The target was a DUF3283 family protein from Aeromonas, possibly a single domain of it. Its site was a largely helical surface on which hydrophobic side chains lay among charged and polar ones, and the binder was an antibody Fv.

Target sequence: MSHNLALLPSAERQRIELIKQAHLLVWRRRRNEIGREVVVAAIDEVDEEHREWFRQQLNAIRGQA

Starting design: VH: EVQLVESGGGLVQPGRSLRLSCTASGFTFEYARMDWVRQAPGKGLEWVAEIRNFPEDYHTEYAESVKGRFTISRDDSKSIVYLQMNSLRTEDTALYYCTRVSRVLLLTRTLYFMTVWGKGTTVTVSS VL: DIQMTQSPSSVSASVGDRVTITCRASQSIGISLNWYQQKPGKAPKLLIYKVDSLRSGVPSRFSGSGSGTDFTLTISSLQPEDFASYFCQQYYTDVATFGGGTKVEME

In silico complex, binder last:
């Protein structure tokens, strides 16, 4: 077990929570409960290391309709 | 890099006015809610005011202690938040922070918290 | 406005100690409670949001619990960098309110 274990579990936990947020964002957008500005702000609020990945998840979920 | 830089603090006499500025960079400013929080010397944090974004009609909220004397505003083209402070009192003496509000969605509610803080600008109100 | 009563106002502790800080709201705020850390001469930083969600980069020795009106922040084993002031915050209404703060200082 390397010292990377502590770093990897934290990043993995963050991505799990971000996937839940991405689904909620897309779902509420489809229901017209939130505007685009809420999604853009959510992307800005993600830690930089996950931001582009999070954007990609949002796009993928939007395409699943 | 996300940054908030406050300016405009200084030493003023009671009853005078000051205008604080907060310059933002590194995010889509026009979609963010922005707040001012102050901290008197040796004391805790006190929320002062919030301004919301254009889709929220630039709605503002104020702490009771400053309502009617302070006005929060923003210029989205310059990415600046302002705090106009009129009729200053000695109890307004504090370090003033600009903050960006972040959120997470729940099924039926949105939760808010402050994720980015500037270094603050000092306002001293004394005779 | 919702008042936030935080206790204790200060605590003297040693490295390795378990530290518990409490925060009480004057009315139910559900889970709309956040914790901030502030080191001397620095701006506050978000530690925990939504009662128990750690911000990225916050060590797992920090934990939060509670709902409704009674909330706690726990540091399971105090480290040298944890000597700081801690503030709870409700953001349940349109008007945010901070607790009075708790200073954690070296014994």
């Amino acid at each position: 077990m390397s010292h990377n274990l502590a770093l990897l579990p934290s990043a993995e936990r963050q991505r799990i929570e971000l996937i839940k947020q991405a689904h909620l964002l897309v779902w509420r957008r489809r229901r017209n409960e939130i505007g685009r500005e809420v999604v853009v702000a959510a992307i800005d609020e993600v830690d930089e290391e996950h931001r582009e990945w999070f954007r990609q998840q949002l796009n993928a979920i939007r395409g699943q309709a | 890099e996300v940054q908030l830089v406050e300016s405009g603090g200084g030493l003023v006499q009671p009853g005078r006015s000051l205008r604080l500025s907060c310059t933002a960079s590194g995010f889509t400013f026009e979609y963010a809610r922005m707040d001012w929080v102050r901290q008197a010397p040796g004391k805790g944090l006190e929320w002062v005011a919030e301004i919301r974004n254009f889709p929220e009609d630039y709605h503002t909220e104020y702490a009771e202690s400053v309502k009617g004397r302070f006005t929060i505003s923003r210029d989205d083209s310059k990415s600046i938040v302002y705090l106009q402070m009129n009729s200053l009192r000695t109890e307004d003496t504090a370090l003033y922070y600009c903050t960006r509000v972040s959120r997470v969605l729940l099924l039926t509610r949105t939760l808010y918290f402050m994720t980015v803080w500037g270094k603050g600008t000092t306002v001293t109100v004394s005779s | 406005d919702i008042q936030m009563t935080q206790s204790p106002s200060s605590v003297s502790a040693s490295v390795g100690d378990r530290v518990t800080i409490t925060c009480r709201a004057s009315q139910s705020i559900g889970i709309s409670l956040n914790w901030y850390q502030q080191k001397p001469g620095k701006a506050p930083k978000l530690l925990i949001y939504k009662v128990d969600s750690l911000r990225s980069g916050v060590p797992s020795r920090f934990s939060g619990s509670g709902s409704g009106t009674d909330f706690t922040l726990t540091i399971s084993s105090l480290q040298p960098e944890d000597f700081a002031s801690y503030f709870c915050q409700q953001y349940y209404t349109d008007v945010a309110t901070f607790g009075g703060g708790t200073k954690v200082e070296m014994e």

All structures and binding changes described here were computed, not measured. Binder residues carry the prefix H: (heavy chain) or L: (light chain), and target residues have none. Numbering is sequential along each chain and follows no antibody scheme. Each variant was made from, and compared with, the best design so far, termed the working design.

H:P55R replaced a CDR-H2 proline that rested against E37. With this mutation, predicted affinity stayed about the same, and the proline was kept. The arginine still lay against E37 and added a salt bridge to it. The cost of desolvating the charges and ordering a long side chain may have offset that attraction.

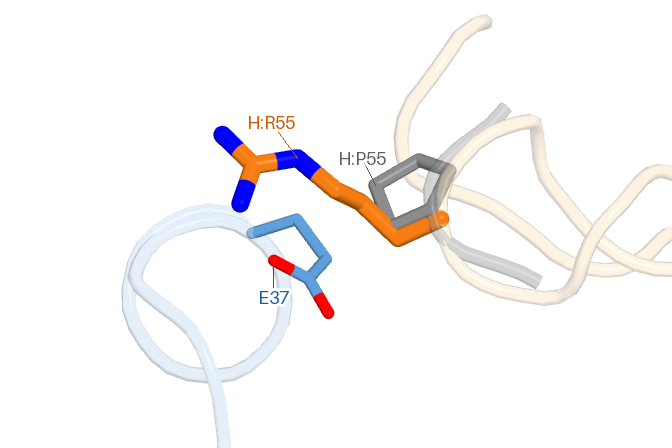
H:P55R beside E37, with the old side chain in gray, the new one in orange and the target residue in blue. These views use one predicted model apiece and draw its polar contacts as dashes; the text goes by what most predictions agree on, which may be fewer bonds.

H:L107T altered a CDR-H3 leucine that touched W27 and hydrogen-bonded to R28 through its backbone. Modelled binding was essentially unaltered, and the mutation was not adopted. Threonine lost the W27 contact but preserved the bond to R28, suggesting that the leucine side chain contributed little.

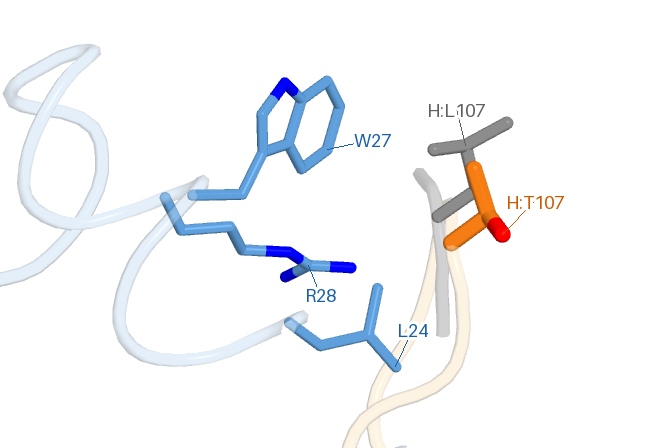
H:L107T with target residues L24, W27 and R28.

H:N53Y enlarged a CDR-H2 residue that only grazed E37. In this variant the computed interaction was largely unaffected, so the working design stood. The tyrosine brushed E37 and V38, while elsewhere H:R103 gained a salt bridge to E45 and L:S56 settled against D47. The ring probably made too little contact to matter, and the other additions brought no evident benefit.

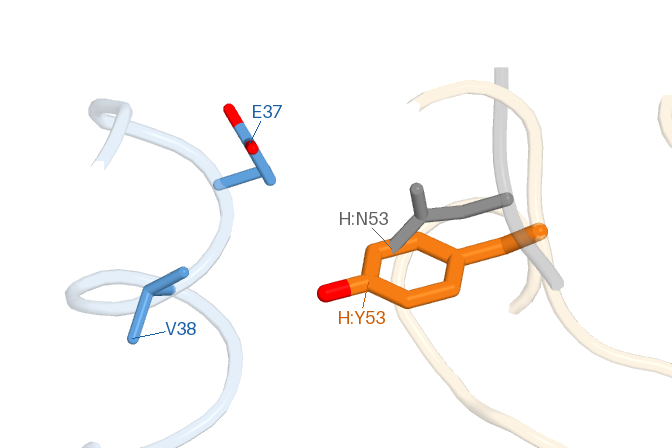
H:N53Y with target residues E37 and V38.

H:T28W changed a CDR-H1 threonine that lay against V40 and hydrogen-bonded to D44 through both backbone and side chain. With the mutation applied, predicted binding was greatly reduced, and the variant was discarded. It could not be placed reliably on the target. Tryptophan lacks the hydroxyl that suited the D44 carboxylate, and its bulk may have kept the backbone from approaching closely.

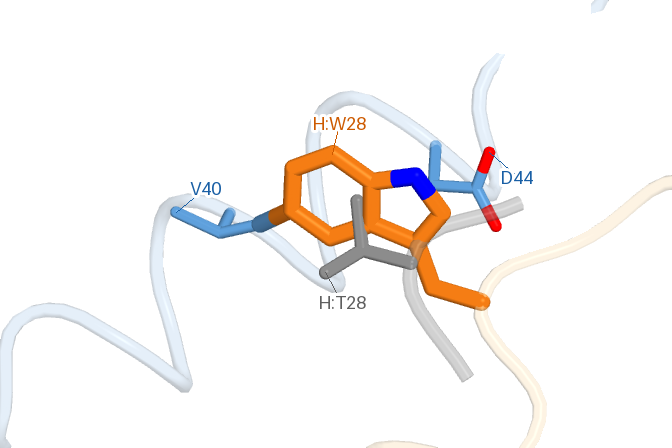
H:T28W with target residues V40 and D44.

H:V101H + H:S102R changed adjacent CDR-H3 residues, of which the valine skimmed E45 and the serine sat against it. The pair left a much weaker predicted binder and was dropped. No dependable bound arrangement emerged. Although a positive charge near E45 might seem attractive, the larger side chains may not have fitted, and neither mutation could be blamed individually.

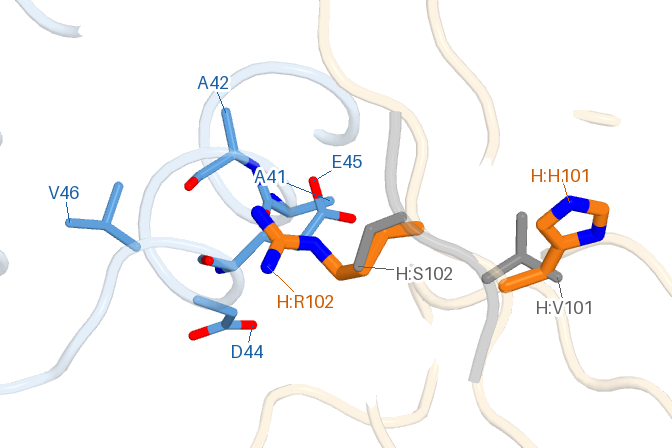
H:V101H + H:S102R laid onto the earlier design's pose, with target residues A41, A42, D44, E45 and V46.

H:S102A + H:R103F replaced the same serine, next to E45, and an arginine whose backbone hydrogen-bonded to that glutamate. The variant was predicted to bind more tightly and became the working design. H:A102 stayed against E45, and H:F103 covered V38, A41 and A42. E45 also gained a salt bridge from H:R100 and a hydrogen bond from H:T115. Burial of a hydrophobic helical patch under the ring was a plausible cause, as was better pairing of E45, but the two mutations were not tested separately.

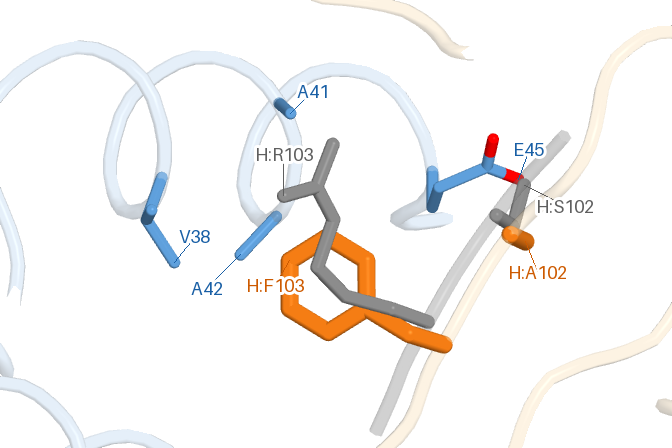
H:S102A + H:R103F with target residues V38, A41, A42 and E45.

H:Y31Q exchanged a CDR-H1 tyrosine that lay across E37 and V40. Expected affinity fell sharply, and the tyrosine was retained. The variant's position on the target was uncertain. Glutamine can form hydrogen bonds, but it probably could not replace the broad, rigid packing surface of the ring.

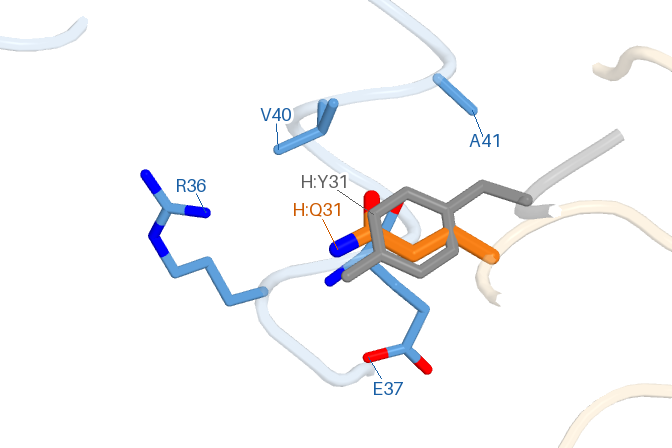
H:Y31Q with target residues R36, E37, V40 and A41.

H:R109G removed a CDR-H3 side chain at a position in marginal contact with R28. Modelled binding improved, and the mutation was carried forward. The glycine formed a backbone hydrogen bond to R28. Its small size and flexibility may have let the loop settle around that residue, and removing a positive charge near the target arginine may also have helped.

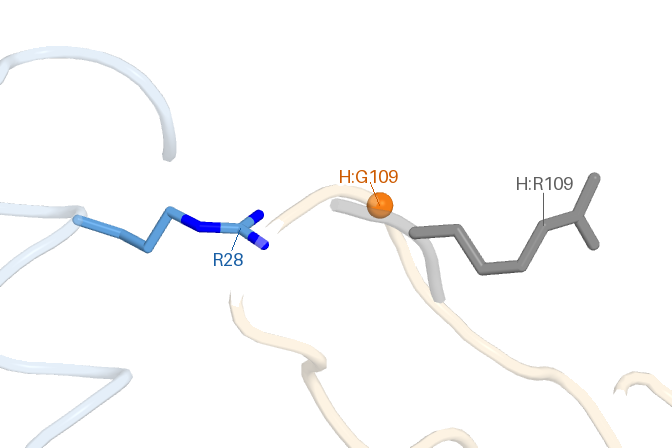
H:R109G with target residue R28.

H:V104S put a small polar residue in place of a CDR-H3 valine that leaned on Q21. The computed interaction was disfavored, and the valine stayed. Serine made a hydrogen bond to Q21 in place of the packing. Because both polar groups could bond to water in the unbound state, that bond probably repaid less than the nonpolar contact had provided.

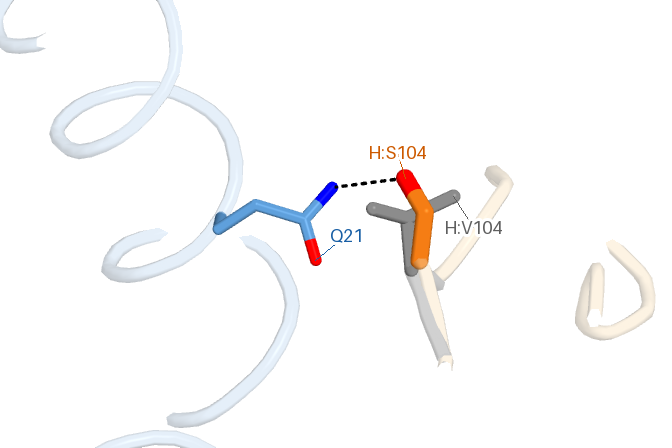
H:V104S with target residue Q21.

H:A102V + H:F103R enlarged the alanine beside E45 and restored arginine where phenylalanine covered V38, A41 and A42. With both applied, predicted binding dropped steeply, and the pair was rejected. The complex could not be modelled with confidence. A branched residue may have crowded E45, a charged one may have suited the hydrophobic patch poorly, or both.

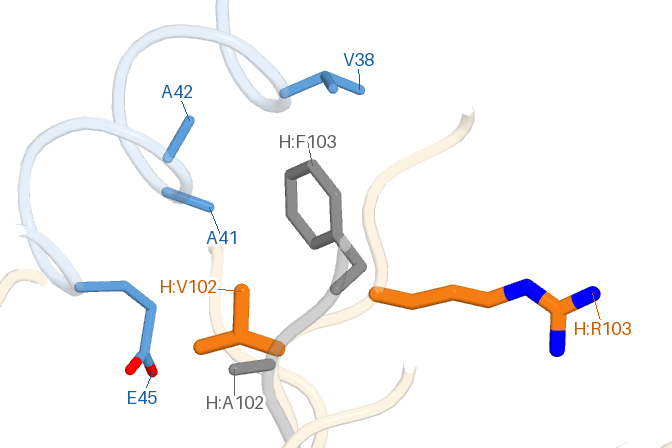
H:A102V + H:F103R laid onto the earlier design's pose, with target residues V38, A41, A42 and E45.

H:Y31K replaced the CDR-H1 tyrosine, which in the current working design hydrogen-bonded to R36 as well as contacting E37 and V40. It left a far weaker binder in the prediction and was set aside. No reliable binding geometry was obtained. Lysine could in principle pair with E37, but it lacked the ring and would have brought a like charge near R36.

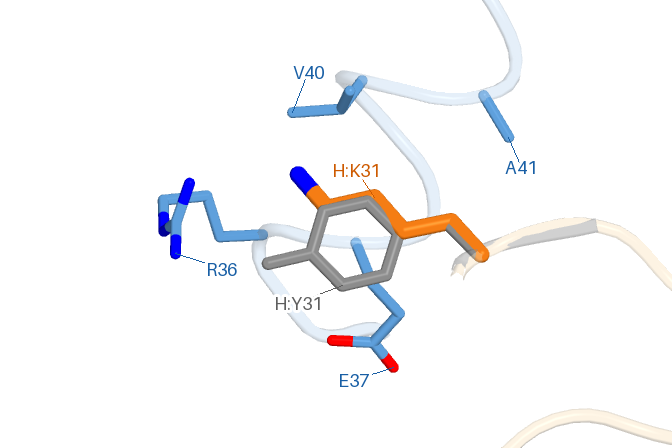
H:Y31K laid onto the earlier design's pose, with target residues R36, E37, V40 and A41.

H:G109W placed a large aromatic residue at the glycine whose backbone bonded to R28. Binding was predicted to be looser than in the working design, which kept its glycine. The backbone bond survived, H:L105 gained contact with R28, H:L107 met W27, and H:T110 hydrogen-bonded to R28. These added contacts did not explain the loss, although the loop may have preferred a conformation more accessible to glycine than to tryptophan or arginine.

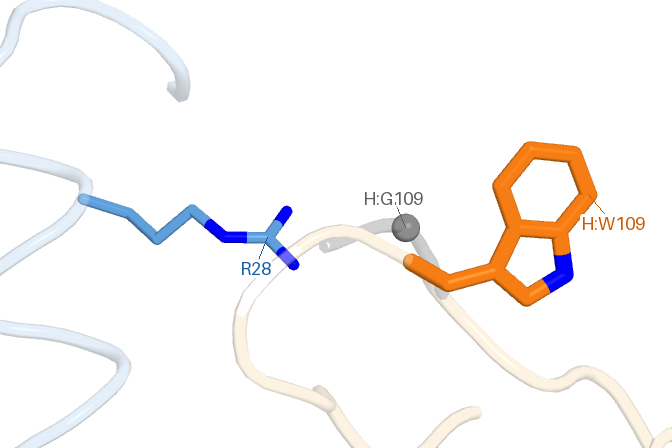
H:G109W with target residue R28.

H:Y31M substituted a flexible hydrophobic side chain for the tyrosine that engaged R36, E37 and V40. Expected affinity decreased greatly, and the working design was unchanged. The variant had no well-defined placement on the target. Since polar, charged and hydrophobic replacements had all fared similarly, the position appeared to depend on tyrosine's ring, perhaps together with its hydroxyl.

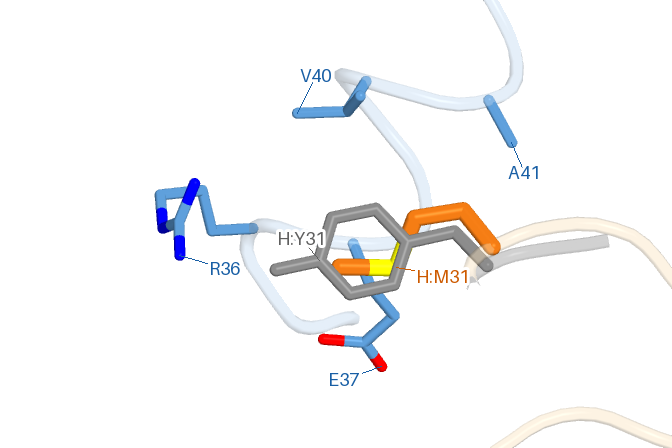
H:Y31M laid onto the earlier design's pose, with target residues R36, E37, V40 and A41.

H:P55T introduced a hydroxyl at the CDR-H2 proline resting on E37. Modelled binding was about the same, and the mutation was not retained. Threonine kept the contact and added a hydrogen bond to E37, while H:L107 came against W27. As with arginine here, a polar partner for E37 seemed to offer little over solvation by water.

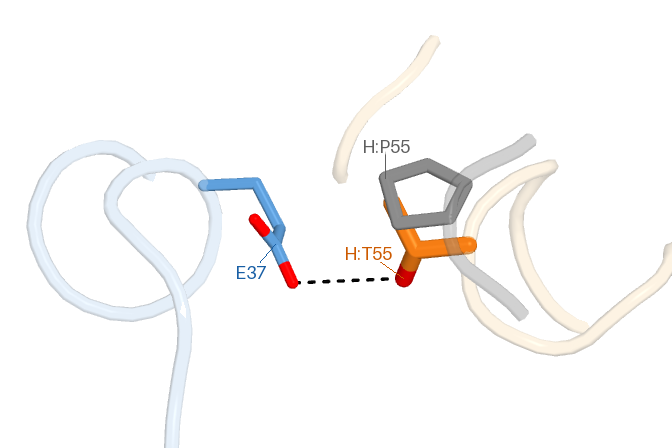
H:P55T with target residue E37.

H:T115S removed a methyl group from a CDR-H3 threonine that both pressed against E45 and hydrogen-bonded to it. The computed interaction was favored, and this variant became the working design. Serine kept the hydrogen bond without the packing contact. The smaller residue may have eased crowding around the glutamate while still supplying a hydroxyl.

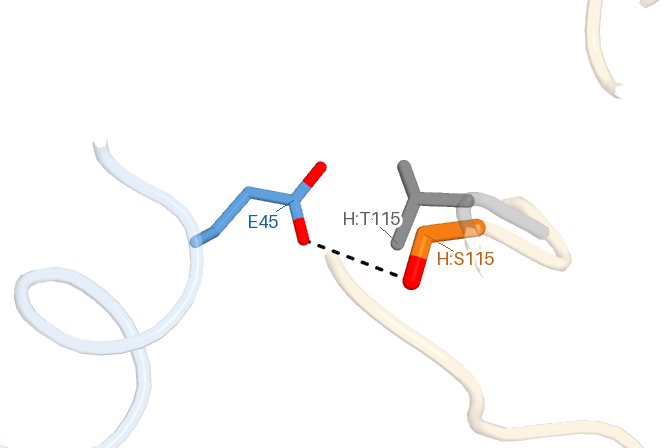
H:T115S with target residue E45.

H:F54E placed an acidic residue at a CDR-H2 phenylalanine that had no persistent contact with the target. With it applied, predicted binding was enhanced, and the mutation was kept. The glutamate made no lasting contact either, so direct interactions did not account for the gain. An indirect effect on the loop was possible.

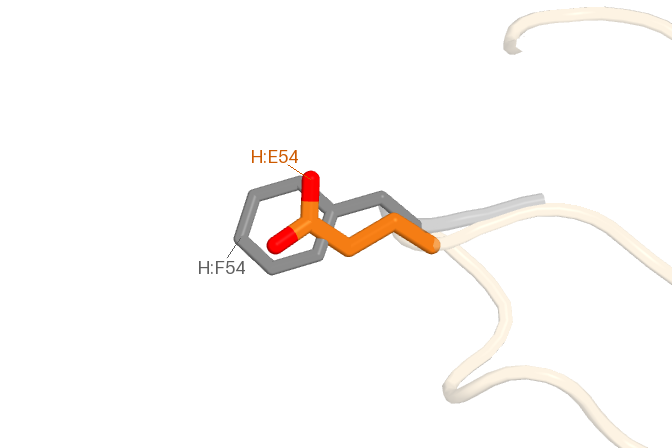
H:F54E, with no target residue close enough to be drawn.

The best design overall carried H:F54E + H:S102A + H:R103F + H:R109G + H:T115S. It was predicted to bind far better than the starting design, and its interface was modelled with confidence.

Final design: VH: EVQLVESGGGLVQPGRSLRLSCTASGFTFEYARMDWVRQAPGKGLEWVAEIRNEPEDYHTEYAESVKGRFTISRDDSKSIVYLQMNSLRTEDTALYYCTRVAFVLLLTGTLYFMSVWGKGTTVTVSS VL: DIQMTQSPSSVSASVGDRVTITCRASQSIGISLNWYQQKPGKAPKLLIYKVDSLRSGVPSRFSGSGSGTDFTLTISSLQPEDFASYFCQQYYTDVATFGGGTKVEME

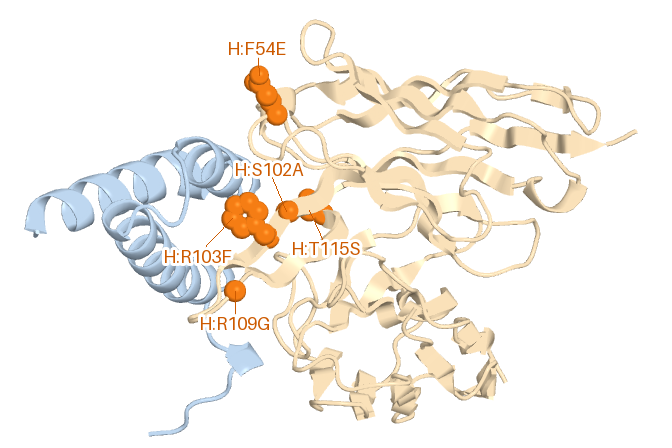
The whole final complex, with the target in pale blue, the binder in pale orange and the side chains that differ from the start as orange spheres.

Taken together, the predictions favored a binder that held this helical surface mainly through CDR-H1 and CDR-H3. In CDR-H1, they favored a small hydroxyl-bearing residue at H:T28 to bond with D44, which H:F27 also contacted, and tyrosine at H:Y31 over E37 and V40. In CDR-H3, the preferred arrangement set a small H:A102 beside an aromatic H:F103 on V38, A41 and A42, a combination supported only as a pair. A nonpolar H:V104 met Q21, and H:L105, which was never varied, lay against L24, L25 and R28. R28 was also held by backbone hydrogen bonds from H:L106 and H:G109, with glycine the best residue tried at the latter position. E45 took salt bridges from H:R100 and L:R55 and a hydrogen bond from the compact H:S115, while L:S56 bonded to Q14 and D47. Outside the direct contacts, H:E54 was preferred to phenylalanine for reasons that remained unclear.

The predictions disfavored bulk in place of H:T28 or H:G109, loss of the H:Y31 ring, serine in place of H:V104, and the paired changes that put a larger residue at the H:A102 position. Extra polar bonds from the H:P55 position to E37 made little difference, and added contacts alone were a poor guide to predicted affinity.